Q: How can a small helical binder grip a surface that mixes exposed nonpolar side chains with threonines and polar loops? It has to cover the greasy parts without stranding groups that would otherwise hydrogen-bond to water. The target is a rhodanese domain-containing protein from Bacillota.

Target sequence: MNDKKIELLTTYLSLYIDHHTVLADMQNATGKYVVLDVRNAPAQVKKDQIKGAIAMPAKDLATRIGELDPAKTYVVYDWTGGTTLGKTALLVLLSAGFEAYELAGALEGWKGMQLPVETLAD

Starting binder: SALEDFLRDMRADIEKLIRKVVAAERSGSPGASAEVRLLRLILRMKLEEYDYLKRQYDEEQRQ

Backbone model:
């Protein structure tokens, strides 16, 4: 019985990418990861985003999937990571055959570590 | 405020989506179960985002 729980948890943990992996890609300009802000709110409510992120509301992702480059790895994030918003976006990406992860800690964690963000224009 | 306006619009969208889920459940057609699963997933993410933003709004009102 513990073997099934271990397998499930190992698979679950593999769905996440941590901030230092994403930050290293940014700092080295490697261009491996594309960060998607999947929050559904408009810029005036969101106020900021992870530096260089692309606004891709989870509600729009399936219809806009053709805009994405299949050679890239996608990293989605939502407000806190405590909801299914990021996981829903991840499911859409994985179902379409993309390599993708959810950012551990989401925007809240990223900002809590004082990592780079950018202000969204009105 | 922009947050207040967005929350009002989200609530309206959620109510509309709930009616769509109920209609899909009542149809009983073979495609309806796949549609219901998708609609419920969308509904869940909208409800969770609404609850998060509503808490932010309520905290702003206490300030």
């Amino acid at each position: 019985m513990n073997d099934k729980k271990i397998e499930l948890l190992t698979t679950y943990l593999s769905l996440y990418i941590d901030h230092h992996t994403v930050l290293a890609d940014m700092q080295n300009a490697t261009g491996k990861y594309v960060v998607l802000d999947v929050r559904n709110a408009p810029a005036q409510v969101k106020k900021d985003q992870i530096k260089g992120a692309i606004a891709m509301p989870a509600k729009d992702l399936a219809t806009r999937i053709g805009e994405l480059d299949p050679a890239k790895t996608y990293v989605v994030y939502d407000w806190t990571g405590g909801t299914t918003l990021g996981k829903t976006a991840l499911l859409v990406l994985l179902s379409a055959g993309f390599e993708a992860y959810e950012l551990a800690g989401a925007l809240e964690g990223w900002k809590g570590m004082q990592l780079p963000v950018e202000t969204l224009a009105d | 405020s922009a947050l207040e306006d967005f929350l009002r619009d989200m609530r309206a969208d959620i109510e509309k989506l709930i009616r769509k889920v109920v209609a899909a459940e009542r149809s009983g057609s073979p495609g309806a179960s796949a549609e219901v699963r998708l609609l419920r997933l969308i509904l869940r993410m909208k409800l969770e985002e609404y609850d998060y933003l509503k808490r932010q709004y309520d905290e702003e009102q206490r300030q």

A: The binder lays two helices across the site. On helix 1, its L3 and F6 meet the target's A41, P42 and V45 patch. Helix 2 runs along the target's W79 to T88 stretch, with binder E48 and E49 supplying hydrogen bonds. Every structure and binding outcome here is computed, not measured. Each variant is compared with the template, the best design up to that point.

Q: The binder's E59, on helix 2, has no steady contact with the target. Would E59A leave predicted binding unaffected?

A: Yes, essentially unaffected. Alanine makes no contact either, so this charge probably contributes little to the interface. The template stays.

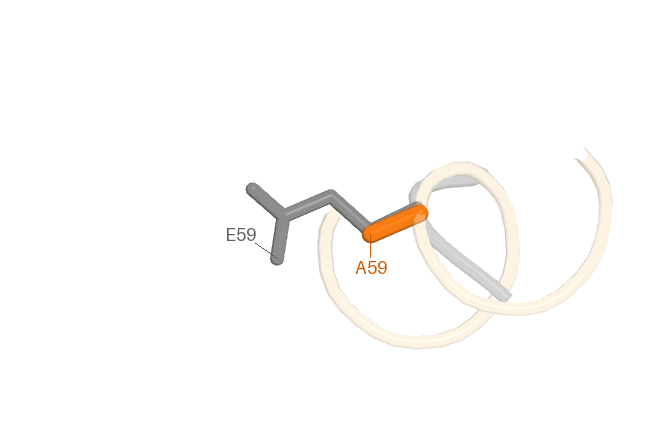
E59A, with no target residue near enough to draw; in close-ups the old side chain is gray, the new one orange and target residues blue. Here and below, any dashes link polar atoms that lie close in one sampled model; some don't hold up in repeat predictions, and the text doesn't count them.

Q: Binder Y52 rests against the target's W79 and T80. Would the Y52F variant be expected to bind less well than the template?

A: No, about as well. Phenylalanine keeps both contacts, which suggests that the hydroxyl is dispensable. The template retains tyrosine.

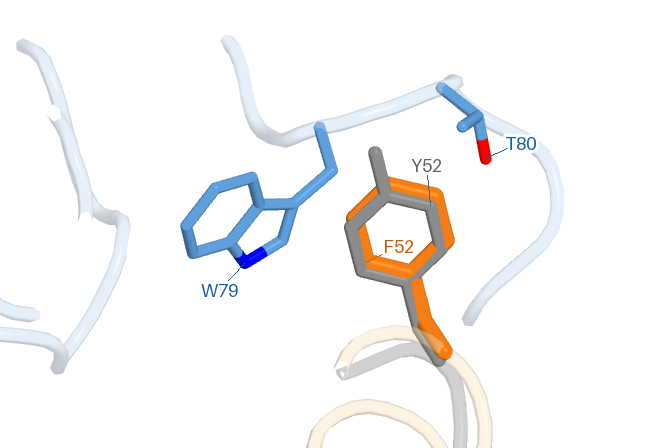
Y52F beside target W79 and T80.

Q: Binder L41, on helix 2, lies against target T88. With L41F, does predicted binding drop?

A: Yes, it drops. The ring still meets T88, but elsewhere binder L53 loses target V45 while binder A2 gains target Q44. The larger, stiffer side chain may shift how the binder sits. Leucine stays.

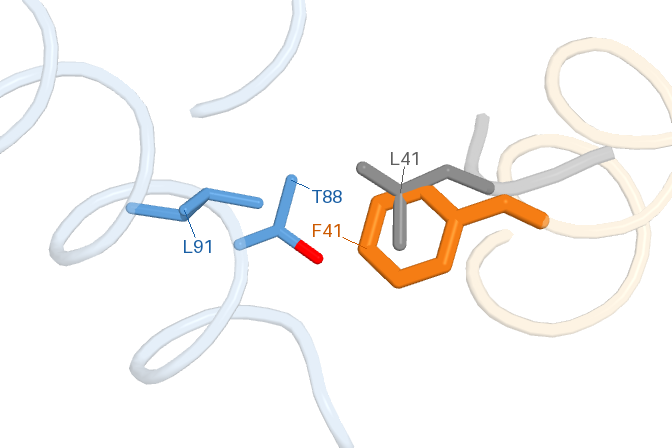
L41F with target T88 and L91.

Q: Binder E48 touches target T83 and T84, and hydrogen-bonds to both the side chain and backbone of T84. Is E48A a predicted upgrade or downgrade?

A: Neither; it is a sideways move. Alanine keeps only the T83 contact. Those hydrogen bonds may barely repay the cost of pulling a carboxylate out of water, and alanine suits a helix well. The template keeps E48.

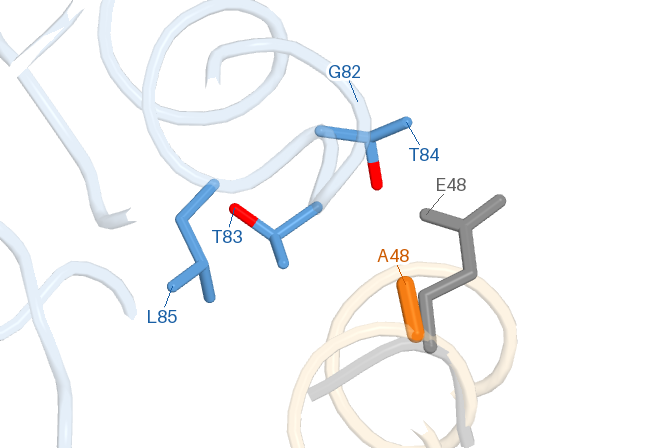
E48A next to target G82, T83, T84 and L85.

Q: Binder K46, on helix 2, has no steady target contact. Rank K46L against the template: which is predicted to bind more strongly?

A: The variant appears far stronger, and it becomes the template. Leucine only grazes target N40, so direct contact hardly explains the gain. It may firm up the binder's own packing, or it may help by removing a positive charge near target K59.

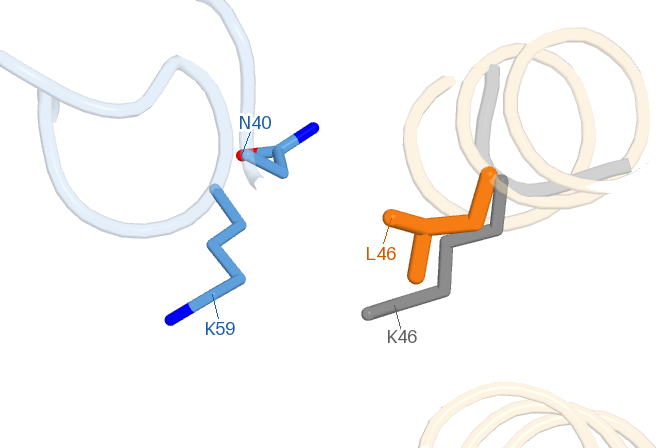
K46L with target N40 and K59.

Q: Neither binder V21, on helix 1, nor L38, on helix 2, touches the target steadily. Would V21I+L38F leave predicted binding unchanged?

A: No, it would rise, and both substitutions join K46L in the template. I21 still makes no contact, while F38 reaches target V92. A longer nonpolar side chain plausibly extends the interface along that target helix, though this pair alone cannot divide the credit.

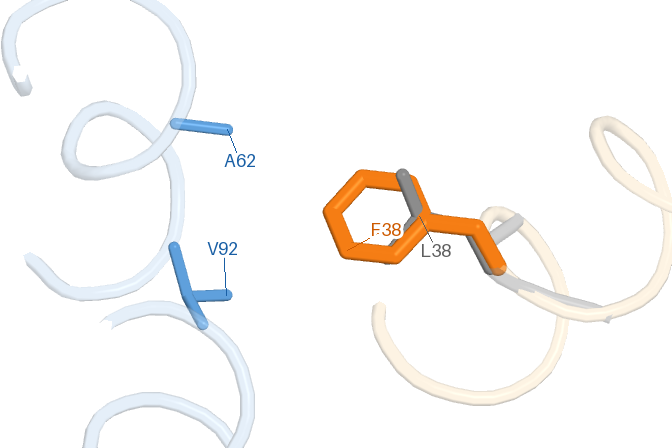
L38F with target A62 and V92.

Q: Binder L53, on helix 2, sits against target W79. Would L53Q be expected to bind less well than the template?

A: Yes, less well. Glutamine still touches W79, and binder F6 picks up target N40. A polar amide is probably a poorer cover for the tryptophan ring than leucine, which stays.

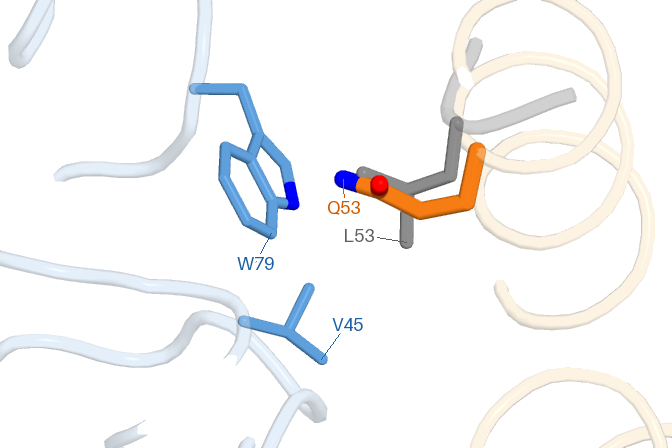
L53Q near target V45 and W79.

Q: Binder F6 covers target A41, P42 and V45, and binder F38 meets target V92. With F6M+F38V, does predicted binding drop?

A: Yes, steeply, so neither is kept. Methionine holds the same partners as F6, but the short valine loses V92. That gap is a plausible cause, although methionine's greater flexibility could also cost something, and the two changes come together.

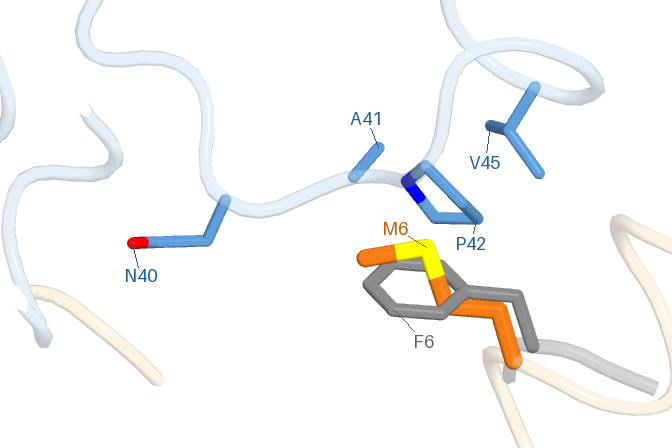
F6M against target N40, A41, P42 and V45.

Q: Binder A2 just brushes target Q44 and V45, near the patch that binder F6 covers. Is A2P+F6T a predicted upgrade or downgrade?

A: Neither; the two designs come out about level. Proline settles against target Q44, and threonine keeps target P42 and V45 but loses A41. Binder D13 also forms a salt bridge with target K59. The gains may offset the lost ring, so F6T is not necessarily harmless alone. The template is unchanged.

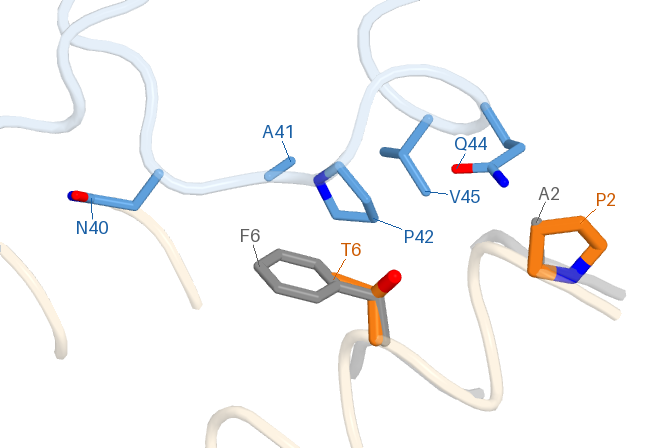
F6T and A2P with target N40, A41, P42, Q44 and V45.

Q: Binder E48 still touches target T83 and hydrogen-bonds to target T84. Which is predicted to bind more strongly, E48I or the template?

A: The template, which stays. Isoleucine touches both threonines but forms no hydrogen bonds. Binder R44 loses T84, and binder Y52 gains T83. Alanine gave up the same bonds without penalty on the earlier template, so the likelier problem is isoleucine's branching close to the backbone, which is awkward in a helix and may crowd this loop.

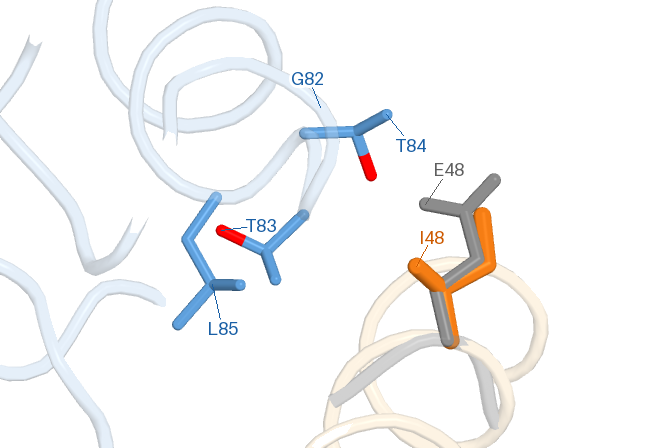
E48I beside target G82, T83, T84 and L85.

Q: In this template, binder L41 makes only glancing contact with target T88 and L91. Would L41S leave predicted binding unaffected?

A: No, it would drop. Serine retains just a faint touch on T88. Since phenylalanine also fared worse, the position seems to suit a medium-sized aliphatic side chain, which may support the binder's own helix as well. L41 remains.

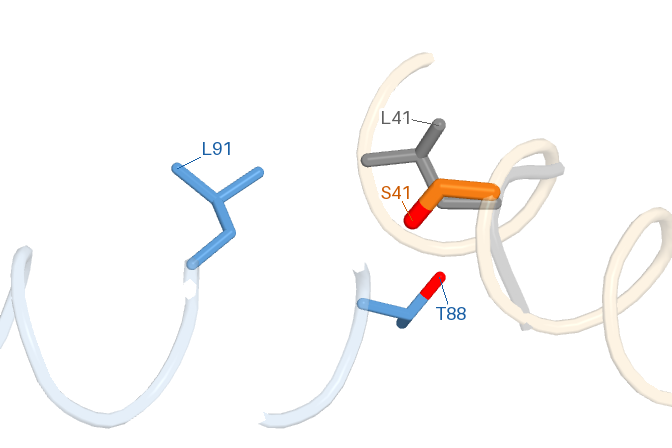
L41S with target T88 and L91.

Q: Binder R44, on helix 2, leans on target T84. Would R44Q be expected to bind less well than the template?

A: No, about as well. The glutamine hardly reaches T84, so neither that contact nor the positive charge appears to matter much. The template keeps arginine.

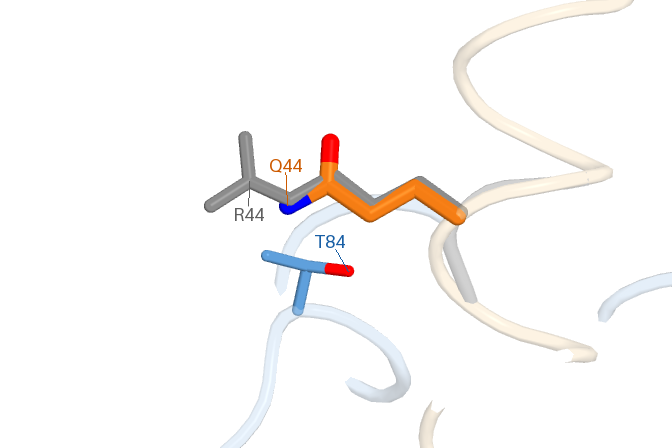
R44Q near target T84.

Q: Take binder E48 again, with its T83 contact and its hydrogen bonds to T84 on the target. With E48T, does predicted binding drop?

A: Yes, it drops, and glutamate stays. Threonine touches T83 and keeps a hydrogen bond to the T84 backbone. Binder M45 gains a backbone hydrogen bond with T84, binder Y52 gains T83, and binder F6 trades target V45 for N40. Threonine branches at the beta carbon just as isoleucine does, so shape looks like a better explanation than polarity.

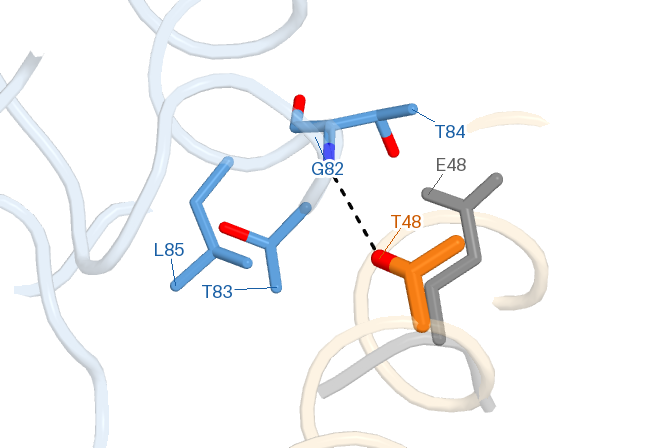
E48T beside target G82, T83, T84 and L85.

Q: Binder F38 lies against target V92. Is F38L, restoring the starting residue, a predicted upgrade or downgrade?

A: A downgrade. Leucine has no steady target contact. Because I21 is still present, this variant isolates the benefit of phenylalanine, probably its reach to V92. F38 stays.

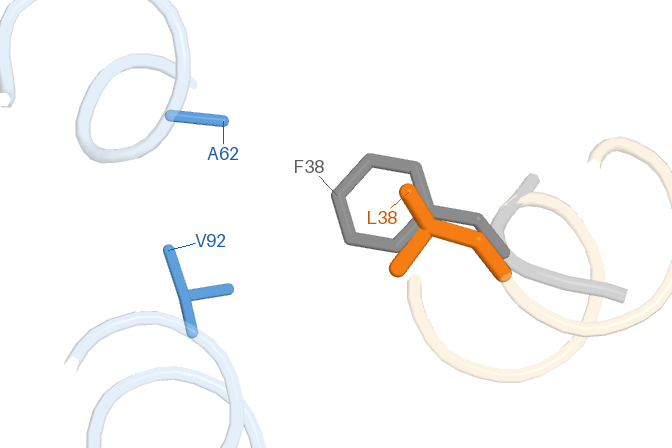
F38L with target A62 and V92.

Q: Binder L3 only skims target V45, while binder F38 has its contact with target V92. Rank L3V+F38L against the template: which is predicted to bind more strongly?

A: The template does, and neither substitution is kept. V3 sits more firmly on V45 and binder F6 gains target N40, but L38 scarcely reaches V92. F38L alone is already unfavorable, so L3V evidently fails to rescue it; its own effect remains unclear.

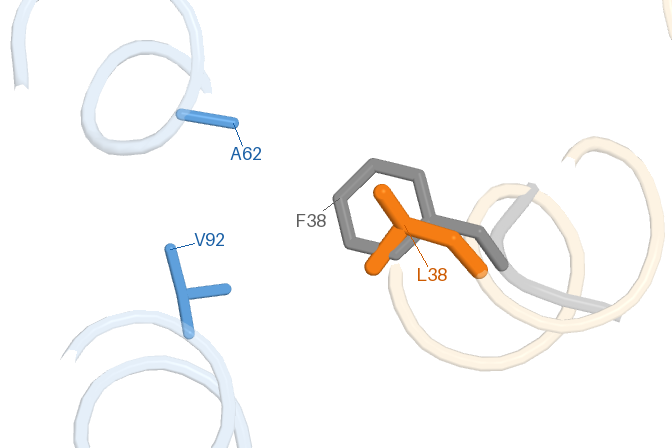
F38L, from the L3V+F38L variant, with target A62 and V92.

Q: Binder Y52 lies on target W79 and T80. Would Y52I leave predicted binding unaffected?

A: No, it would fall. Isoleucine keeps W79 but exchanges T80 for T83, and binder F6 gains target N40. Phenylalanine was tolerated here, so a flat aromatic ring seems to fit this loop better than a branched aliphatic group. Tyrosine stays.

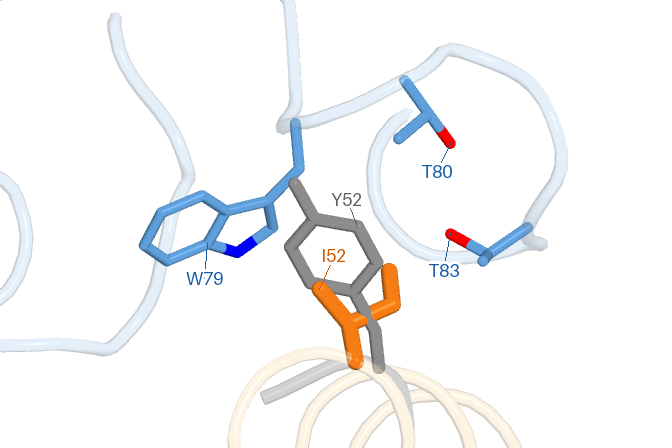
Y52I with target W79, T80 and T83.

Q: Which design comes out best overall?

A: The one carrying V21I+L38F+K46L. It is predicted to bind far better than the starting binder, with a confidently modelled interface.

Final binder: SALEDFLRDMRADIEKLIRKIVAAERSGSPGASAEVRFLRLILRMLLEEYDYLKRQYDEEQRQ

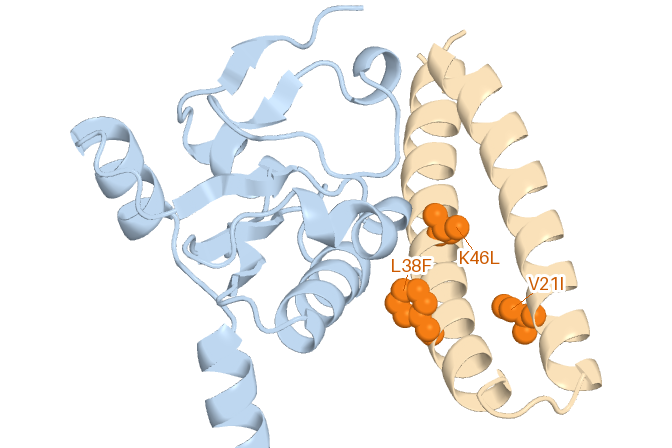
The whole final complex, with the target pale blue, the binder pale orange and side chains that differ from the start as orange spheres.

Q: What does this target want from a binder?

A: The predictions favor a largely nonpolar face on helix 2, with phenylalanine at binder position 38 to reach target V92, an aromatic ring at 52 over target W79 and T80, and leucine at 53 against W79. They also favor leucine at 41 and at 46, although both touch the target only lightly, and K46L gives the largest predicted gain.

In the final model, binder M45 contacts target A58, K59, L85 and T88, while binder E49 hydrogen-bonds to target N40 and W79. Both look central, but neither is varied. Binder F6 covers target A41, P42 and V45, though a threonine there is tolerated together with A2P.

Binder positions 44 and 59 look permissive, and 48 accepts glutamate or alanine. The predictions argue against beta-branched residues at 48 or 52, smaller side chains at 38, lysine at 46, a polar amide at 53, and either a bulky ring or a small polar residue at 41.